# Side-chain swaps in a minibinder against Toxin

Target, Toxin: MTYRLTREAEADIIEIAEIGIRSWGIRQAQTYHNGLFDLFELIASTPEMARQRSELSPPVRVQRYRAHLVIYLTEDGGGVLIVRVRHGREDWQEDI

Starting binder: SDAEFARAVADLRQALEAQPEKKAKELGATINEDEDTYDFKSNELTRLLYRAFRQLFDNFFDKAFEAQKALQ

The predicted pose of the binder on its target:
Amino acid sequence: MTYRLTREAEADIIEIAEIGIRSWGIRQAQTYHNGLFDLFELIASTPEMARQRSELSPPVRVQRYRAHLVIYLTEDGGGVLIVRVRHGREDWQEDI
Amino acid sequence: SDAEFARAVADLRQALEAQPEKKAKELGATINEDEDTYDFKSNELTRLLYRAFRQLFDNFFDKAFEAQKALQ
């Protein structure tokens, strides 16, 4: 199975890289990003690992990665769509 | 200086923002405006894009590190 990113999720990931450089330095930010991409692969292999949040519209699944949340949907043909990657302290429910 | 490093990082970020769309189009994708995604003809092309996207981040971090060392 594969994953796709929305263009908003791509922008989220780029922002995390820049903030990570300022907050932790370049090599720690790089380690953080490689772990994030490893999690995307894990989600793609096990799409139902996070429970579906049926109270939300759309009913996304939310998987935590350290300080961030990976917000994704499963797709009918298989695979996953990663909709957003937001800091857990942000009001992310209005941006899905 | 700090200003020179901040500029170098901003330039790398701008390049990183431009590359995914360029790569997607090179692989024959079209933009799905309703989903805000790229549509590919196959899962293999999709995997190639996101492998390339991941590699762009590693390149970005390596270039940022080299820029930091050159300014210090």

All structures and binding outcomes here come from computation, and none has been measured.

## 1. Phe57Thr

Might the binder's Phe57Thr variant be expected to bind the target more poorly? Yes, far poorer binding is expected. Phe57, in the binder's second helix, lies against target Ile13, Ile14, Ala17, His33 and Phe37. With threonine, no reliable complex emerges, probably because a small side chain cannot cover this largely hydrophobic patch. The starting design remains the reference.

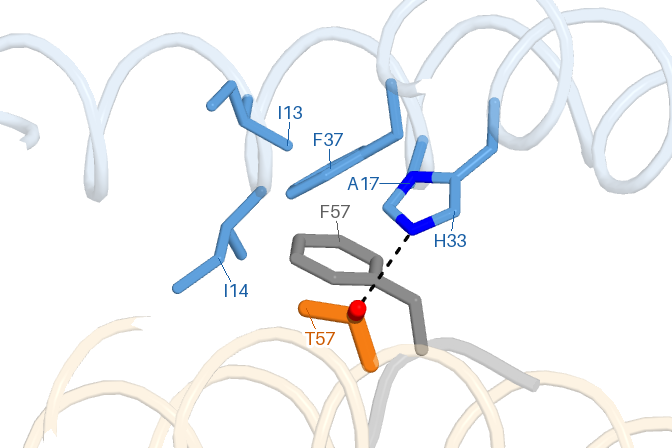
Phe57Thr, with the old side chain in gray, the new one in orange, and target Ile13, Ile14, Ala17, His33 and Phe37 in blue. Dashes in these pictures mark polar contacts in a single prediction; the text goes by what most predictions agree on, which may be fewer bonds.

## 2. Asn43Glu

Tighter or looser binding after Asn43Glu? Tighter, by prediction. In the second helix, Asn43 only grazes target Thr2, whereas glutamate rests against it. Elsewhere, binder Glu21 gains a salt bridge to target Arg7 and binder Asp36 a hydrogen bond to target Glu8's backbone, so the benefit may be partly indirect. This variant becomes the reference.

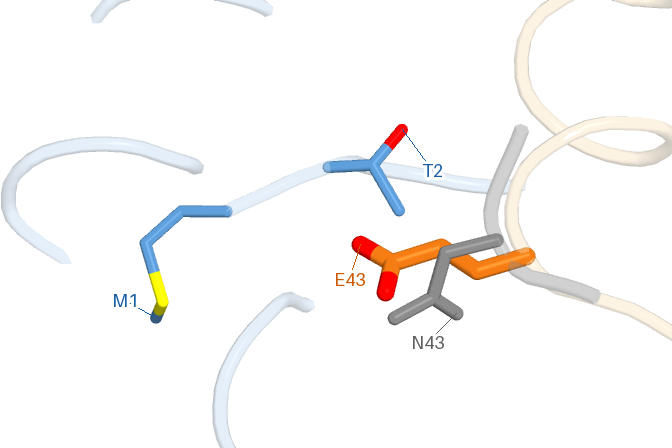
Asn43Glu beside target Met1 and Thr2.

## 3. Gln68Val

Does Gln68Val leave binding unchanged? No, predicted binding drops sharply. Gln68, late in the second helix, touches target Ile26, and the variant cannot be placed with confidence. That contact hardly explains so large a loss, though valine's low helix propensity may contribute. The swap is dropped.

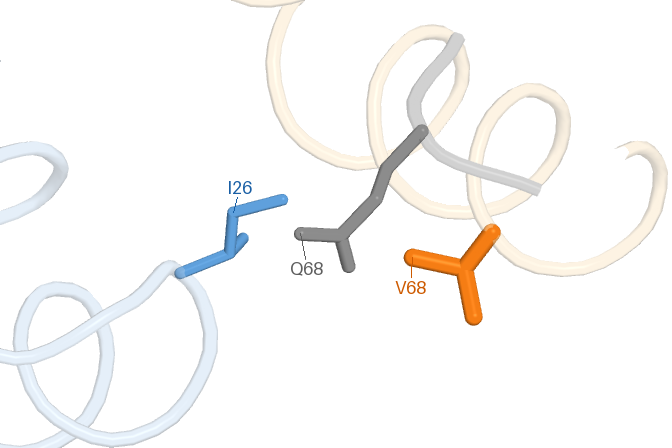
Gln68Val near target Ile26, with the variant laid onto the reference pose.

## 4. Arg13Asp + Leu16Asp

Does Arg13Asp + Leu16Asp improve binding to the target? No, it makes computed binding far worse. Both original first-helix residues contact target Ile14, and the arginine forms a salt bridge with target Glu18. The variant has no dependable pose. Aspartates plausibly cover the isoleucine poorly and repel the nearby glutamates. Neither swap is kept.

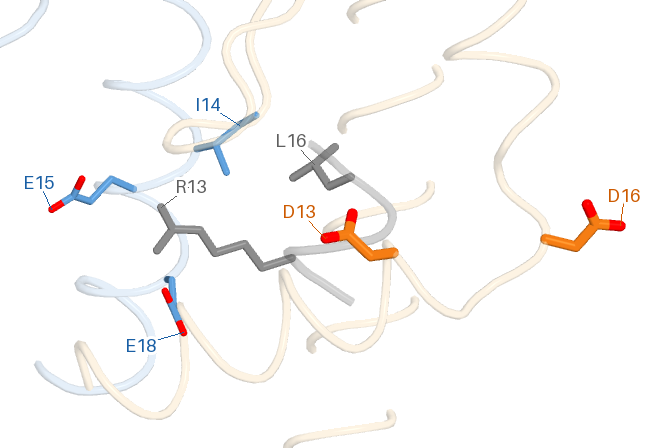
Arg13Asp + Leu16Asp overlaid on the reference pose, by target Ile14, Glu15 and Glu18.

## 5. Arg47Lys

Might Arg47Lys be expected to weaken binding? No; predicted binding is similar. In the second helix, Arg47 brushes target Met1 and Thr2, and lysine settles against that threonine. Keeping a long, positive side chain at the interface's edge seems to change little. The reference stands.

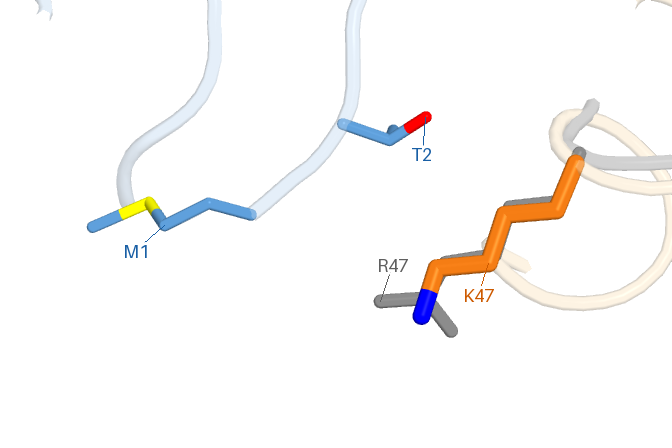
Arg47Lys next to target Met1 and Thr2.

## 6. Glu35Tyr + Phe60Met

Tighter or looser binding after Glu35Tyr + Phe60Met? Much looser, as modelled. Binder loop position 35 trades a salt bridge with target Arg4 for contact with target Leu73 and Leu81. In the second helix, methionine loses the ring's hold on target Ala17 and Ile21. Either loss could be responsible, and both swaps are discarded.

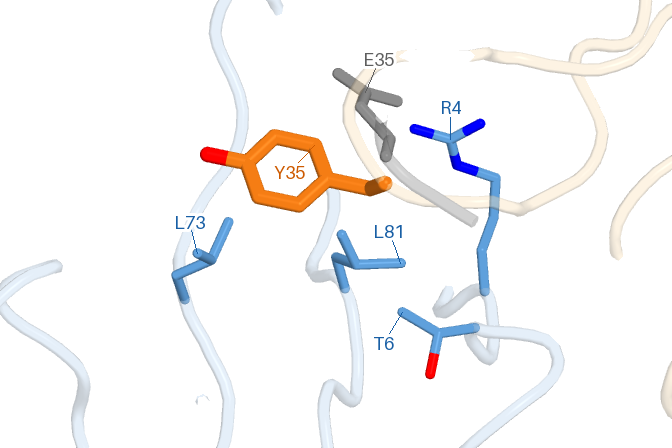
Glu35Tyr among target Arg4, Thr6, Leu73 and Leu81.

## 7. Arg54Asp + Phe65Tyr

Does Arg54Asp + Phe65Tyr leave binding unchanged? No, computed binding falls steeply. In the second helix, Arg54 lies on target Phe37 and pairs with target Asp38; aspartate does neither and may be repelled. Binder Tyr65 loses contact with target Ile26 and only skims target Arg27. The effects cannot be separated, and the reference holds.

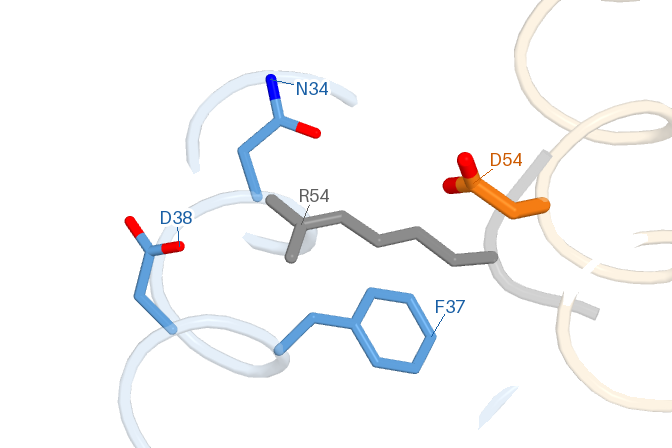
Arg54Asp facing target Asn34, Phe37 and Asp38.

## 8. Thr37Val + Tyr50Asn

Does Thr37Val + Tyr50Asn improve binding? No, the prediction is roughly neutral. In the second strand, valine gives up threonine's hydrogen bond to target Arg4. In the second helix, Asn50 loses target Arg4 and Leu5 but hydrogen-bonds to target Thr2 and the backbone of target Tyr3. The gains may offset the losses. Neither swap carries forward.

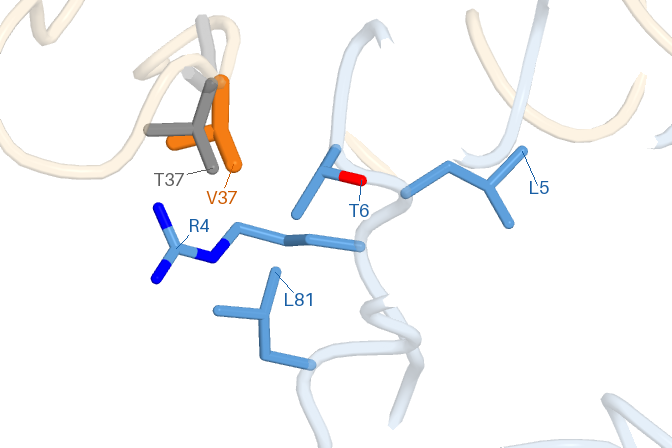
Thr37Val with target Arg4, Leu5, Thr6 and Leu81.

## 9. Ala10Arg

Might the Ala10Arg variant bind more poorly? No; similar binding is expected. At this first-helix position, alanine and arginine alike make only glancing contact with target Glu18. No salt bridge forms despite the opposite charges, which may be why little changes. The reference stays.

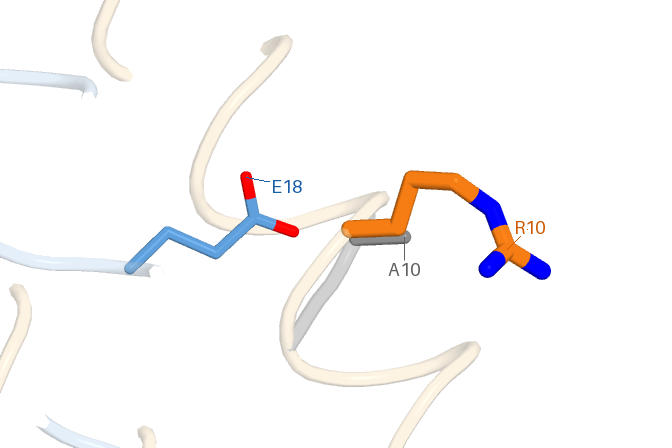
Ala10Arg near target Glu18.

## 10. Phe61Arg + Phe65Leu

Tighter or looser binding after Phe61Arg + Phe65Leu? Far looser, by prediction. In the second helix, Phe61 nestles among target Ala17, Ile21, Ile26, Ala29, Gln30 and His33, while binder Phe65 meets target Ile26 and Arg27. No convincing complex remains. Placing a charge in mostly nonpolar surroundings is a likely cause, though the leucine may contribute. Both swaps are dropped.

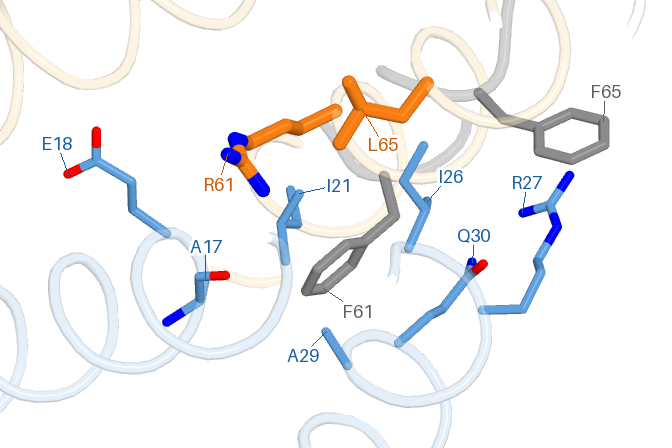
Phe61Arg + Phe65Leu superimposed on the reference pose, with target Ala17, Glu18, Ile21, Ile26, Arg27, Ala29 and Gln30.

## 11. Val9Tyr + Asp36Glu

Does Val9Tyr + Asp36Glu leave binding unchanged? No, modelled binding goes down. In the second strand, Glu36 keeps the backbone hydrogen bond with target Arg7 but loses the packing and salt bridge, perhaps through its extra length. First-helix Tyr9 adds contact with target Glu18, while binder Phe5 loses target Ile21 and Ile26. Either swap may be at fault, and neither is kept.

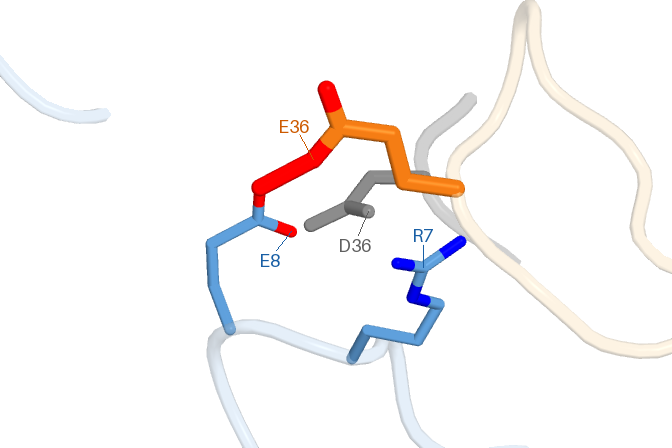
Asp36Glu beside target Arg7 and Glu8.

## 12. Glu35Asp

Does Glu35Asp improve binding to the target? No, it is computed to be about neutral. The shorter loop residue still forms the salt bridge with target Arg4, suggesting that charge matters more than length here. The reference is unchanged.

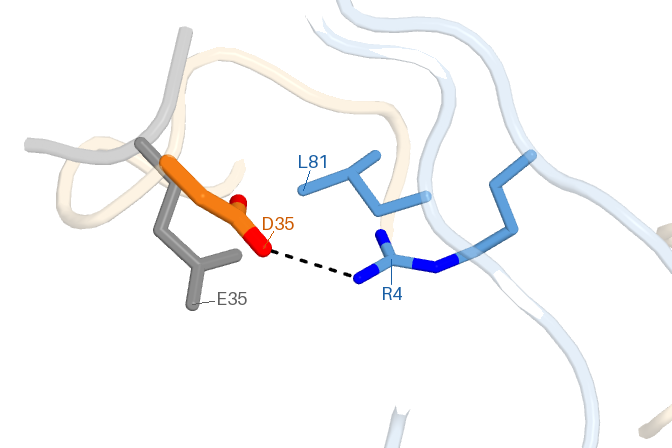
Glu35Asp with target Arg4 and Leu81.

## 13. Pro20Arg + Phe57Val

Might Pro20Arg + Phe57Val be expected to bind more poorly? Yes, much poorer binding is predicted. First-helix Arg20 gains a salt bridge with target Glu10 but sits near positive target Arg7. Binder Val57 reaches only target His33 in the patch phenylalanine covered. Given Phe57Thr, the missing ring is the likelier cause. The pair is discarded.

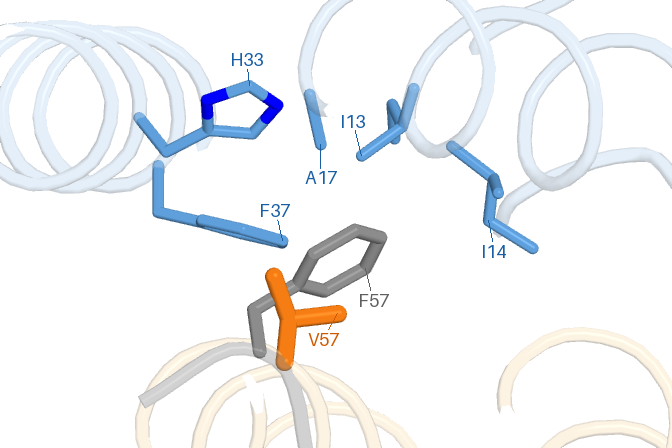
Phe57Val opposite target Ile13, Ile14, Ala17, His33 and Phe37.

## 14. Asp36Asn + Leu49Tyr

Tighter or looser binding after Asp36Asn + Leu49Tyr? Tighter, as computed. Binder Asn36 gives up the salt bridge but keeps the backbone pairing with target Arg7, and hydrogen-bonds to both it and target Glu8. Being neutral, it presumably escapes that glutamate's repulsion. In the second helix, Leu49 has no lasting target contact, whereas tyrosine reaches and hydrogen-bonds to target Glu10. Neither swap can be credited alone, and both enter the new reference.

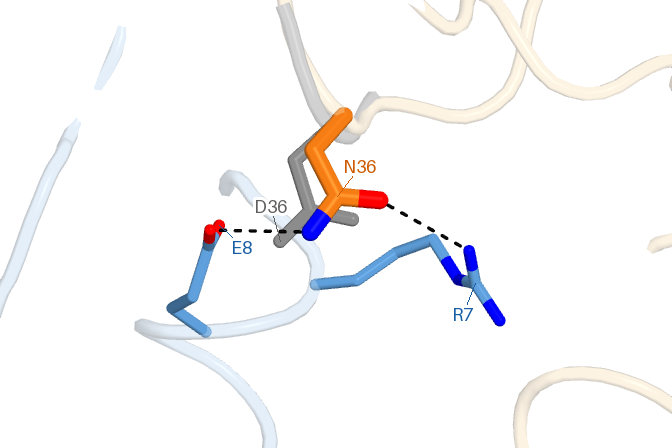
Asp36Asn beside target Arg7 and Glu8.

## 15. Glu17Leu + Ile31Tyr

Does Glu17Leu + Ile31Tyr leave binding unchanged? Yes, predicted binding is about the same. First-helix Leu17 touches target Ile14 as glutamate does. First-strand Tyr31 scarcely reaches target Arg7, which loses polar links to binder Glu21 and Asn36 but gains a possibly compensating hydrogen bond with binder Tyr38. The reference stands.

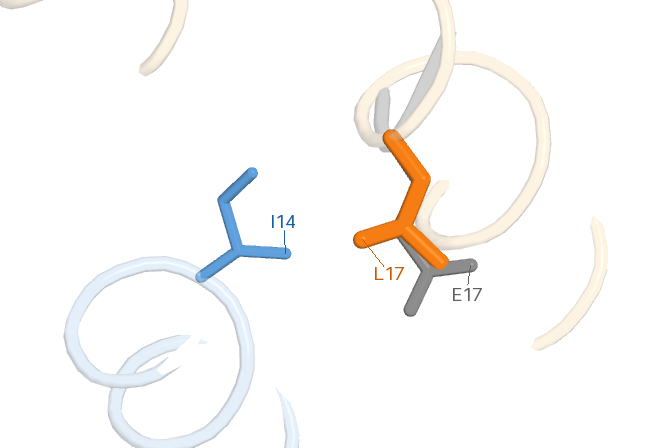
Glu17Leu against target Ile14.

## 16. Phe61Tyr

Does Phe61Tyr improve binding? No, the modelled effect is roughly neutral. The ring keeps its neighbours, and tyrosine adds hydrogen bonds to target His33 and the backbone of target Ala29. These may only repay the cost of removing the hydroxyl from water. The reference keeps phenylalanine.

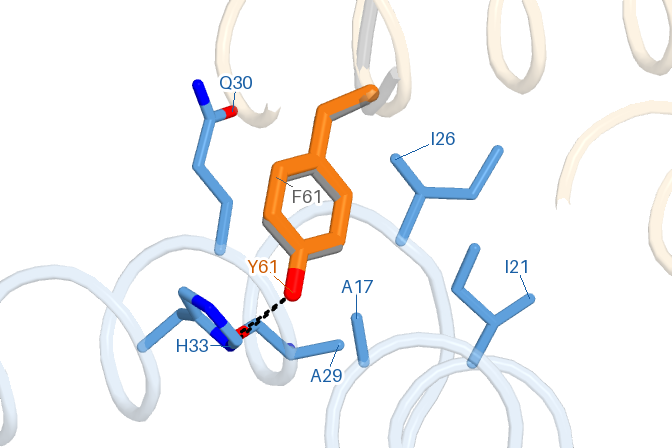
Phe61Tyr among target Ala17, Ile21, Ile26, Ala29, Gln30 and His33.

## 17. Phe5Tyr + Arg54Ile

Might the Phe5Tyr + Arg54Ile variant bind more poorly? No; binding is expected to be similar. First-helix Tyr5 keeps target Ile21 but loses target Ile26. Binder Ile54 still rests on target Phe37 without pairing with target Asp38, suggesting that packing matters more here than the salt bridge. Neither swap is adopted.

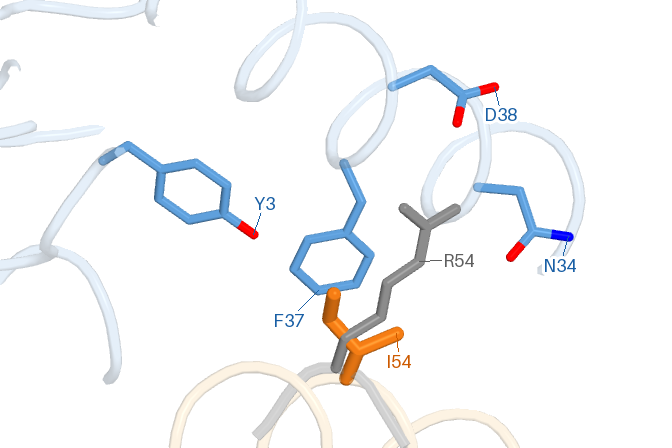
Arg54Ile with target Tyr3, Asn34, Phe37 and Asp38.

## What this target wants from a binder

The best design overall carries Asp36Asn + Asn43Glu + Leu49Tyr and is predicted to bind far better than the start.

Its sequence: SDAEFARAVADLRQALEAQPEKKAKELGATINEDENTYDFKSEELTRLYYRAFRQLFDNFFDKAFEAQKALQ

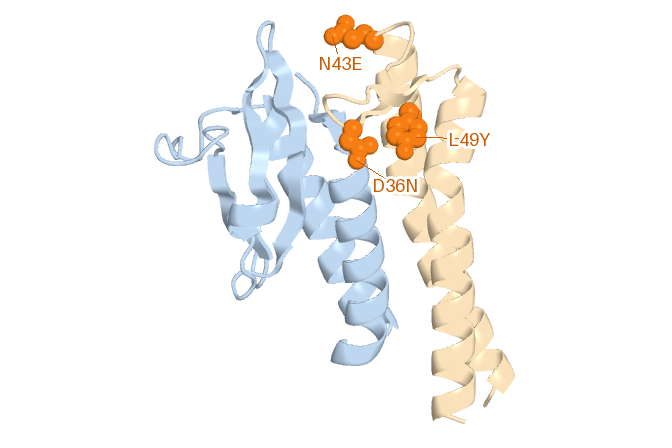
The whole final complex, with the target pale blue, the binder pale orange and the side chains that differ from the start as orange spheres.

The predictions favor an aromatic face on the binder's second helix. Phe57 covers the target patch around Ile13, Ile14 and Phe37, and binder position 61 accepts phenylalanine or tyrosine. Binder Phe60 and Phe65 extend this face over target Ile21 and Ile26, though each is varied only alongside another swap.

Around that core, they favor an acid at binder position 35 for target Arg4, and binder Asn36 together with Tyr49 for hydrogen bonds to target Arg7, Glu8 and Glu10. They also favor binder Glu43, although it has no steady target contact in the final complex. Binder Arg13, Leu16 and Gln68 appear worth keeping, as does a side chain at position 54 that reaches target Phe37.

The predictions argue against shrinking binder Phe57 or putting valine at position 68. Paired swaps also caution against a charge at binder position 61, and against acids facing target Glu18 or Asp38.